The surface this binder covers on Streptococcus shikimate kinase is built mostly from helices and the loops between them, with charged side chains interspersed among hydrophobic ones. The binder is a 66-residue miniprotein, and each variant below is compared with the current lead, the best design up to that point. All structures and changes in binding described here come from computation, not from measurement.

Target sequence: MNLVIIGAQASGKMTIGQEIEKMTNMTLFHNHDRIDFVRRFMEYGSISTELIRKIRMNFFEAFAQSNKPLIFTVVIDFNDSNDIDFLRQIQDIFHSFNREVLFVELETDLTERLRRNRTEHRLQCKPLKRDLEWSESDILSTMTFAQFNPEKSPEFLKYYYKINNTDLSARESAQLILQKLNDIEKM

Starting binder sequence: NPPLSFDIAWLISNKYLNASDAPRFKRFLEHMGIPYTDDGLDDSPSVTPEQRRVLDAFFDYMLKYL

Predicted complex (target, then binder):
Amino acid sequence: MNLVIIGAQASGKMTIGQEIEKMTNMTLFHNHDRIDFVRRFMEYGSISTELIRKIRMNFFEAFAQSNKPLIFTVVIDFNDSNDIDFLRQIQDIFHSFNREVLFVELETDLTERLRRNRTEHRLQCKPLKRDLEWSESDILSTMTFAQFNPEKSPEFLKYYYKINNTDLSARESAQLILQKLNDIEKM
Amino acid sequence: NPPLSFDIAWLISNKYLNASDAPRFKRFLEHMGIPYTDDGLDDSPSVTPEQRRVLDAFFDYMLKYL
């Protein structure tokens, strides 16, 4: 069973993914590994961004083919059709190798995201964001035009689970996700 | 001094922006209050330093979706 954790910036999705990796045989595919690798050779731009996207798709294929259990974390703007298509592409890749994916959507109150953003910045989990004032401005501005928690989940996703983690630790959130993974396995 | 603006079709044809990123870039510009067109009528040889700074800010913003 593979896992994709969807959450807005500073929702705790990476920390939750790390807790699940510690508790299981699943492997966390860290976004920064891929981004930092490309950036050692190429500046930001249309070409390097497309390469970063291609590399992640190639990794999904490799995890699906090898049946290595994947944990992946991502920000999805549900108002962006390309982000919706990306979720479909992930599921289609795994399904083509007869693998399943649980999609978990995190909902986190804005105040808690701002608090977690300060912690994440200090721990350097996302080293490309070095200016706390910029990252806070980015969190606040995206609330005006992006949709991170739609009322209706995408119907084409076979296994989809929503968690409000505002008052949950990363470990508590990880335990809820593991319970859901176990419940799906019993079906 | 000329006001800061973008031609989205020109940016794409000149490899400053992927077509798939155009909707997100348009929303980013709207939030920033920066006007844009999408007709490809811009005949500039390259982006200005001000336009470059906005494009760099957009790519930093876009990293969360990668």

## Arginine at position 31

What does p.His31Arg do in the binder's second helix? The mutation is predicted to be neutral. Histidine rests against the target's Ser141 and Phe145, whereas arginine leaves Phe145, hydrogen-bonds to Ser141 and forms a salt bridge with Asp138. The new polar contacts may simply offset the lost ring packing, and His31 stays.

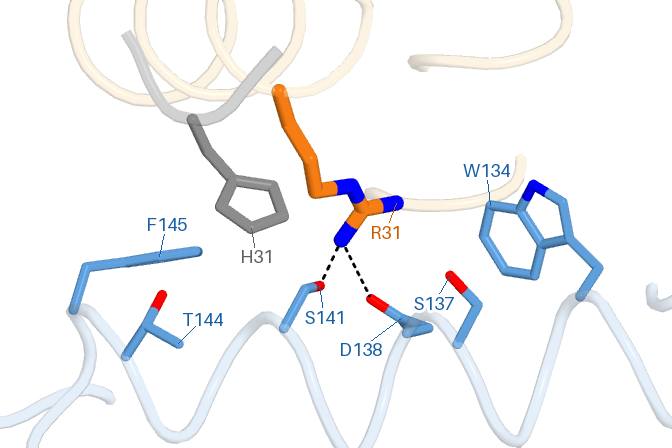
The site of p.His31Arg, with the old side chain in gray, the new one in orange and target residues, including Asp138, Ser141 and Phe145, in blue. Here and below, any dashes link polar atoms that lie close in one sampled model; only those that persist from model to model count as bonds in the text.

## Isoleucine at position 63

Does moving a side-chain branch, through p.Leu63Ile in the third helix, matter? Predicted affinity is about the same. Leucine packs against the target's Ile35 and Tyr44, while isoleucine only grazes Asn31, His32 and Ile35. A new backbone hydrogen bond between binder Lys64 and target Val75 may compensate for the looser fit. Leucine is retained.

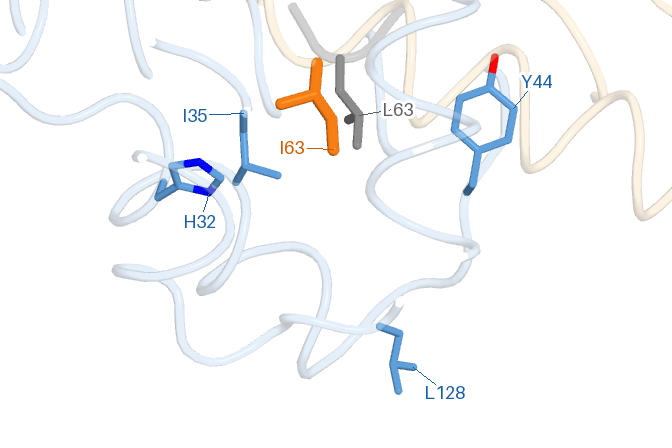
Binder mutation p.Leu63Ile beside target His32, Ile35 and Tyr44.

## Glycine at position 21

How does the second helix take p.Asp21Gly? This variant is predicted to bind more weakly and is set aside. Asp21 forms a salt bridge with the target's Arg53, which glycine cannot do. The variant cannot be placed reliably on the target, so any explanation is tentative, but both the missing charge and glycine's tendency to loosen helices could contribute.

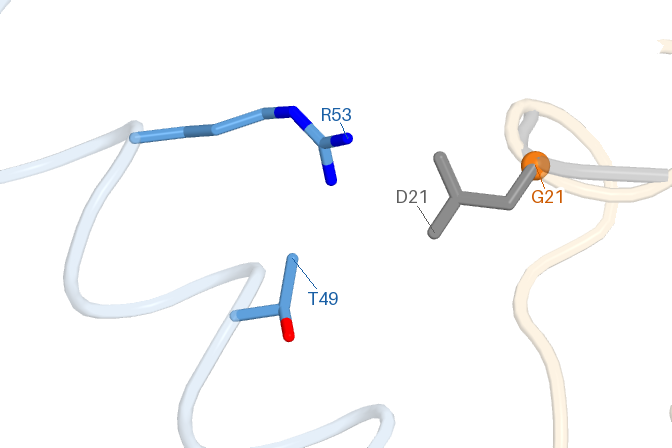
The p.Asp21Gly variant laid onto the earlier pose, with target Thr49 and Arg53.

## Leucine at position 59

What happens when p.Phe59Leu removes a ring from the third helix? Predicted binding hardly changes, so Phe59 remains. Phenylalanine lies against the target's Tyr44 and Gly45, and leucine against Ile35, Arg39 and Tyr44. Binder Leu55 and Phe58 also gain contact with that tyrosine, and binder Asp56 pairs with target Arg39. A nonaromatic hydrophobic side chain appears sufficient here.

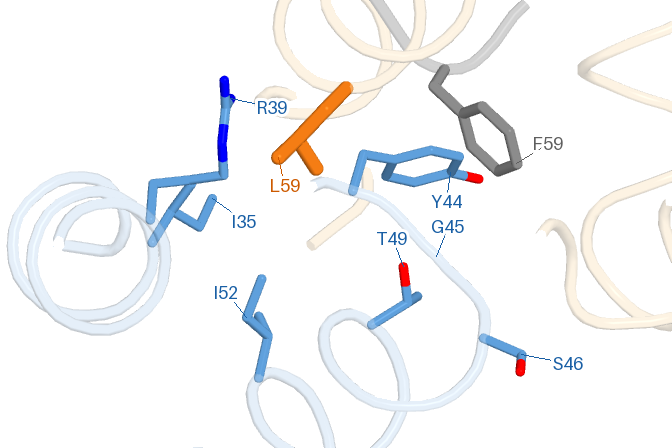
Binder mutation p.Phe59Leu among target Ile35, Arg39, Tyr44 and Gly45.

## Glycine at position 64

What follows from p.Lys64Gly in the binder's C-terminal tail? Predicted affinity is higher, and this variant becomes the current lead. Lysine packs against the target's Gln9 and Val75 and forms a salt bridge with Asp138. Glycine instead makes a backbone-to-backbone hydrogen bond with Val75, plausibly because a residue with no side chain can bend and approach more freely. Elsewhere, binder Met32 gains contact with target Trp134, while binder Phe59 loses target Gly45.

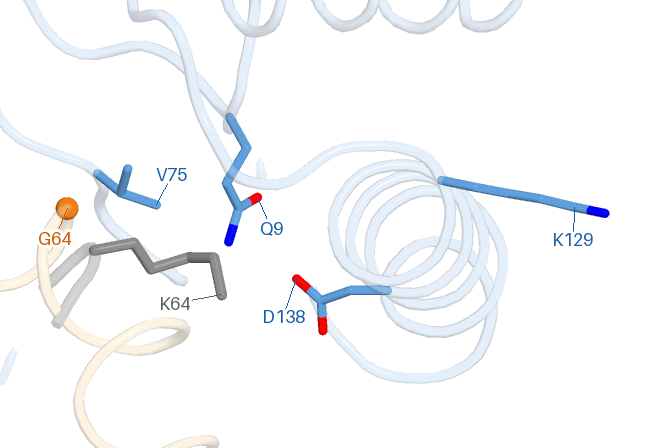
Binder mutation p.Lys64Gly with target Gln9, Val75 and Asp138.

## Lysine at position 59

How does a positive charge fare in the third helix, with p.Phe59Lys? It is predicted to be strongly deleterious. In the current lead, Phe59 sits among the target's Ile35, Arg39, Tyr44 and Ile52. Lysine keeps only Arg39 and Tyr44, and brings its charge close to the arginine's. Repulsion and poorer hydrophobic packing probably combine, and other contacts disappear too, including the hydrogen bond from binder Asn18 to target Ser46.

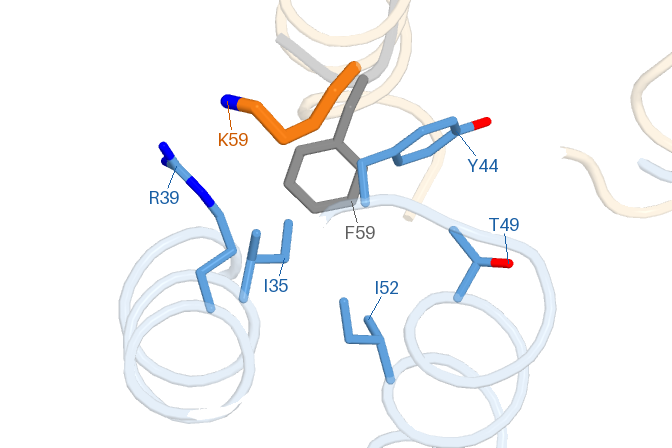
Binder mutation p.Phe59Lys near target Ile35, Arg39, Tyr44 and Ile52.

## Isoleucine at position 18

What does p.Asn18Ile do in the loop before the second helix? Predicted affinity is lower. Asparagine touches the target's Ser46 and hydrogen-bonds to its backbone. Isoleucine contacts Ser46, Thr49 and Glu50, but its side chain cannot form hydrogen bonds. Covering this polar patch with a purely hydrocarbon group may cost more than the added packing returns.

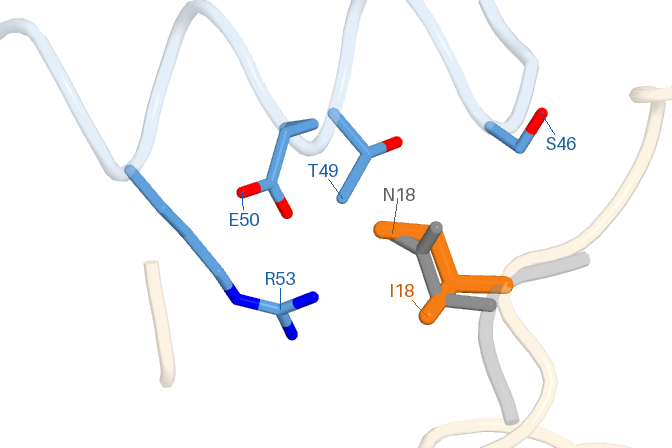
Binder mutation p.Asn18Ile facing target Ser46, Thr49 and Glu50.

## Arginine at position 18

And a charged residue in the same place, p.Asn18Arg? The predicted effect is neutral, leaving Asn18 in place. Arginine also gives up the hydrogen bond to target Ser46, but forms a salt bridge with Glu50 while lying near the like-charged Arg53. The binder shifts, gaining some contacts and losing others, including the bond between its Gly64 and target Val75. These exchanges seem to cancel.

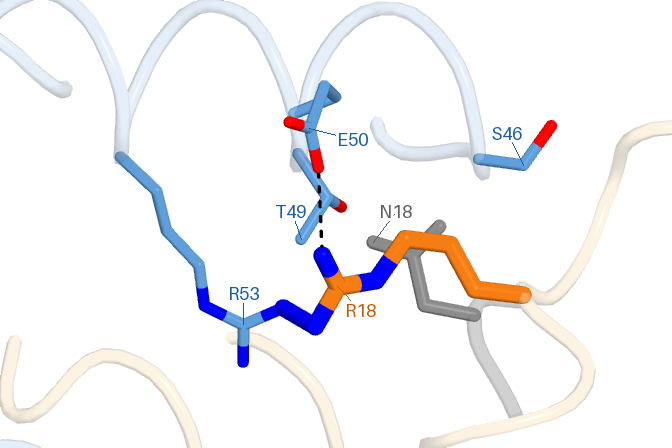
Binder mutation p.Asn18Arg with target Ser46, Glu50 and Arg53.

## Arginine at position 32

What comes of adding a charge to the second helix through p.Met32Arg? The variant is predicted to bind more tightly, and Arg32 joins Gly64 in the current lead. Methionine leans on the target's Trp134, whereas arginine forms a salt bridge with Asp138 and a hydrogen bond with Ser141. Its guanidinium group seems well matched to those two oxygen-bearing side chains. The pose also shifts, bringing binder Phe28 and His31 onto target Phe145 in place of binder Arg27, which may contribute.

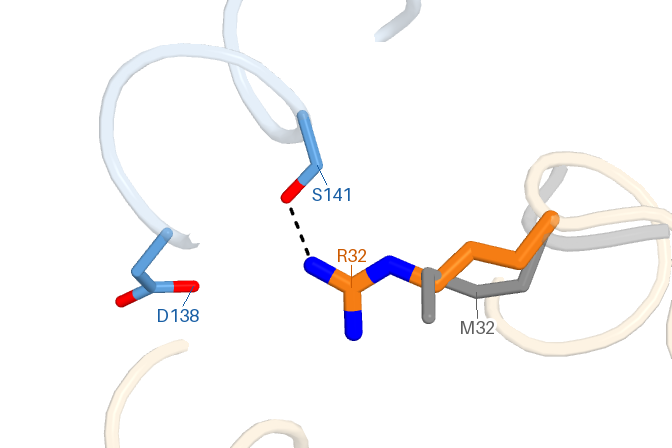
Binder mutation p.Met32Arg near target Asp138 and Ser141, with the old binder laid onto the new pose.

## Glycine at position 66

How does p.Leu66Gly affect the binder's last residue? It is predicted to be beneficial and is carried forward with Arg32 and Gly64. Before the mutation, Leu66 touches the target's Gln9 and its backbone hydrogen-bonds to Lys13. Glycine merely brushes Gln9, Ala10, Lys13 and Val75. The contacts do not explain the gain, though a less bulky tail might settle more easily.

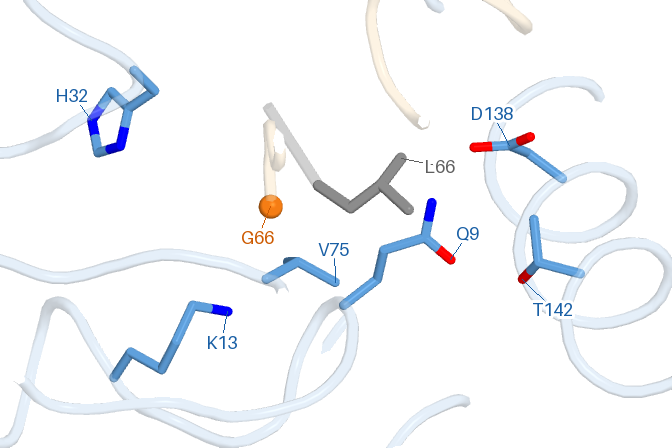
Binder mutation p.Leu66Gly beside target Gln9, Lys13 and Val75.

## Serine at position 18

What about a smaller polar residue in the loop, p.Asn18Ser? Predicted affinity is essentially unchanged, and asparagine stays. Asn18 now hydrogen-bonds to both Ser46 and Glu50 of the target, while serine scarcely reaches Ser46. New contacts from binder Leu63 to target Ile35 and from binder Gly66 to target Lys13 may compensate. Across the substitutions here, polarity seems more important than any particular bond.

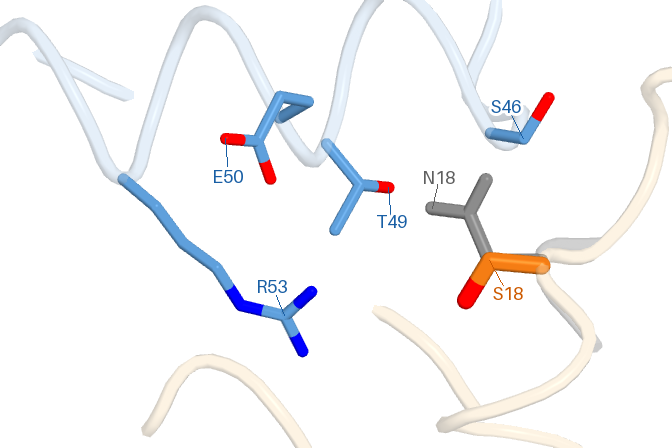
Binder mutation p.Asn18Ser near target Ser46 and Glu50.

## Lysine at position 63

How does the third helix respond to p.Leu63Lys? Predicted affinity is much lower. Leucine in the current lead packs against the target's Tyr44 and Ile52, with backbone hydrogen bonds to Asn31 and Arg56. In a shifted pose, lysine keeps only the Asn31 bond, lies along His32 and Ile35, and pairs with Asp36. That salt bridge apparently cannot repay the lost packing and the wider disturbance, which includes binder Arg32 losing its bond to target Ser141.

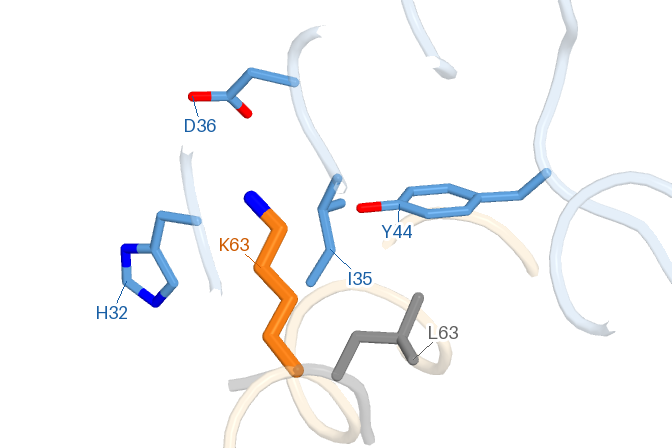
Binder mutation p.Leu63Lys with target His32, Ile35, Asp36 and Tyr44, the old binder laid onto the new pose.

## Arginine at position 21

What does reversing a charge with p.Asp21Arg do? The variant is predicted to bind far more weakly. Although Asp21 lies near the target's acidic Glu50, it forms a salt bridge with Arg53, and arginine turns that pairing into a meeting of positive charges. Binder Asn18 and Arg27 also lose their bonds to target Glu50 and Asp80, respectively. Together with the glycine result, this suggests that position 21 needs its negative charge.

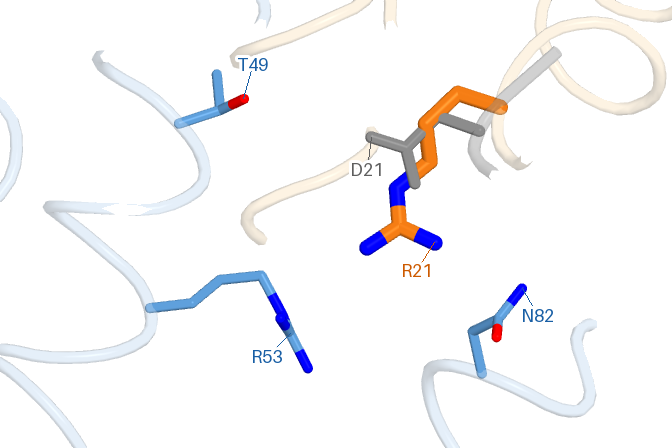
Binder mutation p.Asp21Arg facing target Thr49, Arg53 and Asn82.

## Tyrosine at position 31

Does a larger ring, from p.His31Tyr, make a difference? It is predicted to be neutral, and histidine is kept. Both rings rest on the target's Phe145, with no contacts gained or lost elsewhere. Since arginine is also tolerated in the starting design, this position appears fairly permissive.

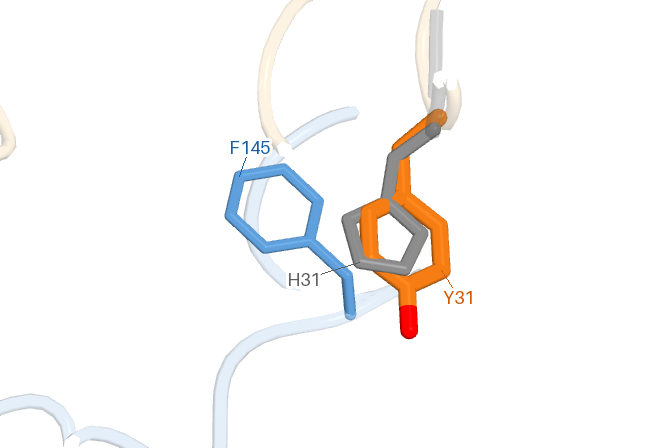
Binder mutation p.His31Tyr against target Phe145.

## Alanine at position 24

What is the effect of p.Arg24Ala in the second helix? The mutation is predicted to be highly deleterious. Arg24 forms salt bridges with both Asp80 and Asp83 of the target, while alanine makes only a glancing contact with Asn82. Binder Phe28 also comes away from target Phe145. Alanine generally suits helices, so the likely cause is the loss of a partner for this acidic patch.

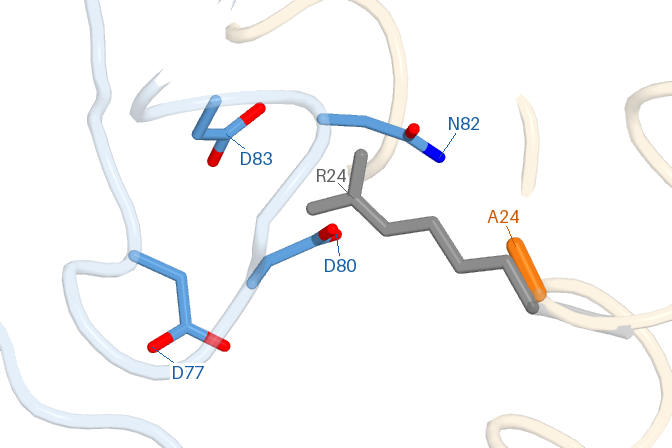
Binder mutation p.Arg24Ala near target Asp80, Asn82 and Asp83.

## Glutamate at position 59

How does a negative charge fare in the third helix, with p.Phe59Glu? Predicted affinity is lower. Phenylalanine lies against the target's Tyr44 and Gly45; glutamate retains Tyr44, hydrogen-bonds to the Gly45 backbone and pairs with Arg39. However, binder Asp56 loses its own bridge to that arginine, and binder Leu63 leaves the tyrosine. One salt bridge thus replaces another, probably at the price of stripping water from a charged group.

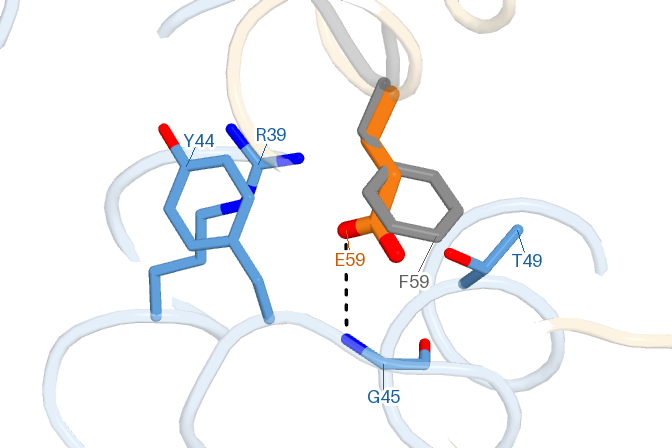
Binder mutation p.Phe59Glu among target Arg39, Tyr44 and Gly45.

## Lysine at position 64

What happens if p.Gly64Lys restores the starting residue in the tail? Binding is predicted to be much weaker. The Gly64 backbone hydrogen-bonds to the target's Asn31 and Val75. Lysine loses both bonds and moves against His32 and Ile35, with a backbone bond to the histidine and a salt bridge to Asp36. Glycine is thus favored in both backgrounds, supporting the inference that backbone fit matters most here.

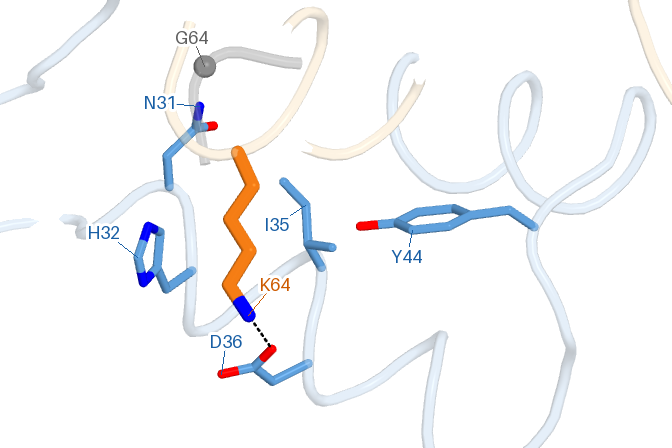
Binder mutation p.Gly64Lys with target Asn31, His32, Ile35 and Asp36, the old binder laid onto the new pose.

## Isoleucine at position 62

What does the branched side chain of p.Met62Ile do in the third helix? Predicted affinity stays level, and the mutation is not adopted. Methionine only skims the target's Thr49, Arg53 and Asp83, and isoleucine just skims the last two. Binder Phe59 gains contact with target Thr49, but position 62 itself seems peripheral.

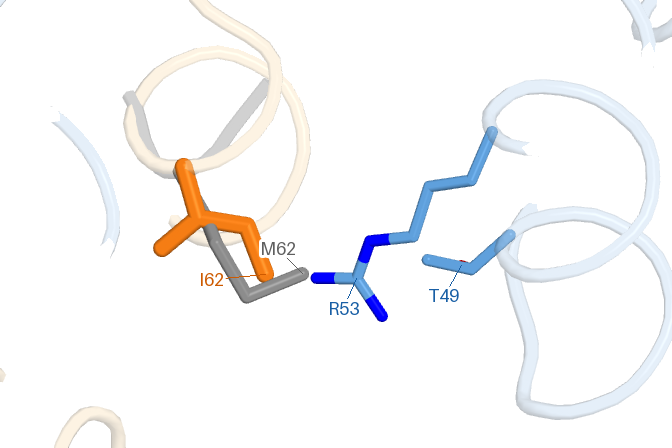
Binder mutation p.Met62Ile beside target Thr49 and Arg53.

## What this target wants from a binder

The best design overall carries p.Met32Arg, p.Lys64Gly and p.Leu66Gly. Its predicted affinity is far higher than that of the starting design, and its interface is modelled with confidence.

Final binder sequence: NPPLSFDIAWLISNKYLNASDAPRFKRFLEHRGIPYTDDGLDDSPSVTPEQRRVLDAFFDYMLGYG

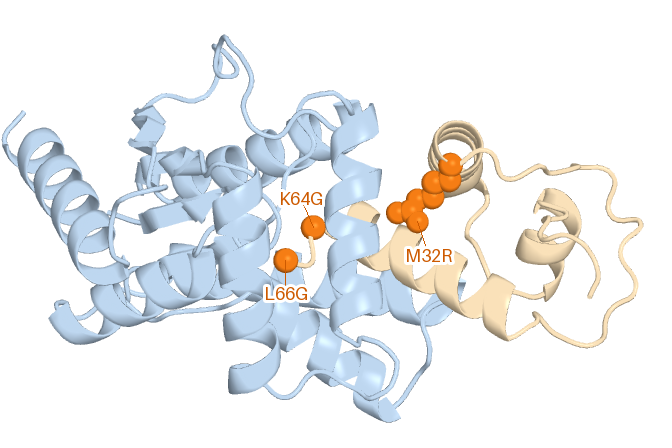
The whole final complex, with the target in pale blue, the binder in pale orange and the positions of p.Met32Arg, p.Lys64Gly and p.Leu66Gly as orange spheres.

Along the binder's second helix, the predictions favor complementary charges: aspartate at 21 for target Arg53, arginine at 24 for target Asp80 and Asp83, and arginine at 32 for target Asp138 and Ser141. On the third helix, they favor hydrophobic side chains at 59 and 63, around target Tyr44. In the tail they favor glycine, both at 64, where the backbone meets target Asn31 and Val75, and, for less clear reasons, at 66.

Binder positions 31 and 62 tolerate the substitutions tried, and 18 accepts polar residues of quite different sizes. The predictions argue against isoleucine at 18, removing or reversing the charge at 21, trimming away Arg24, and lysine at 64. They also disfavor either charge at 59 and lysine at 63, even where the new side chain finds a salt bridge.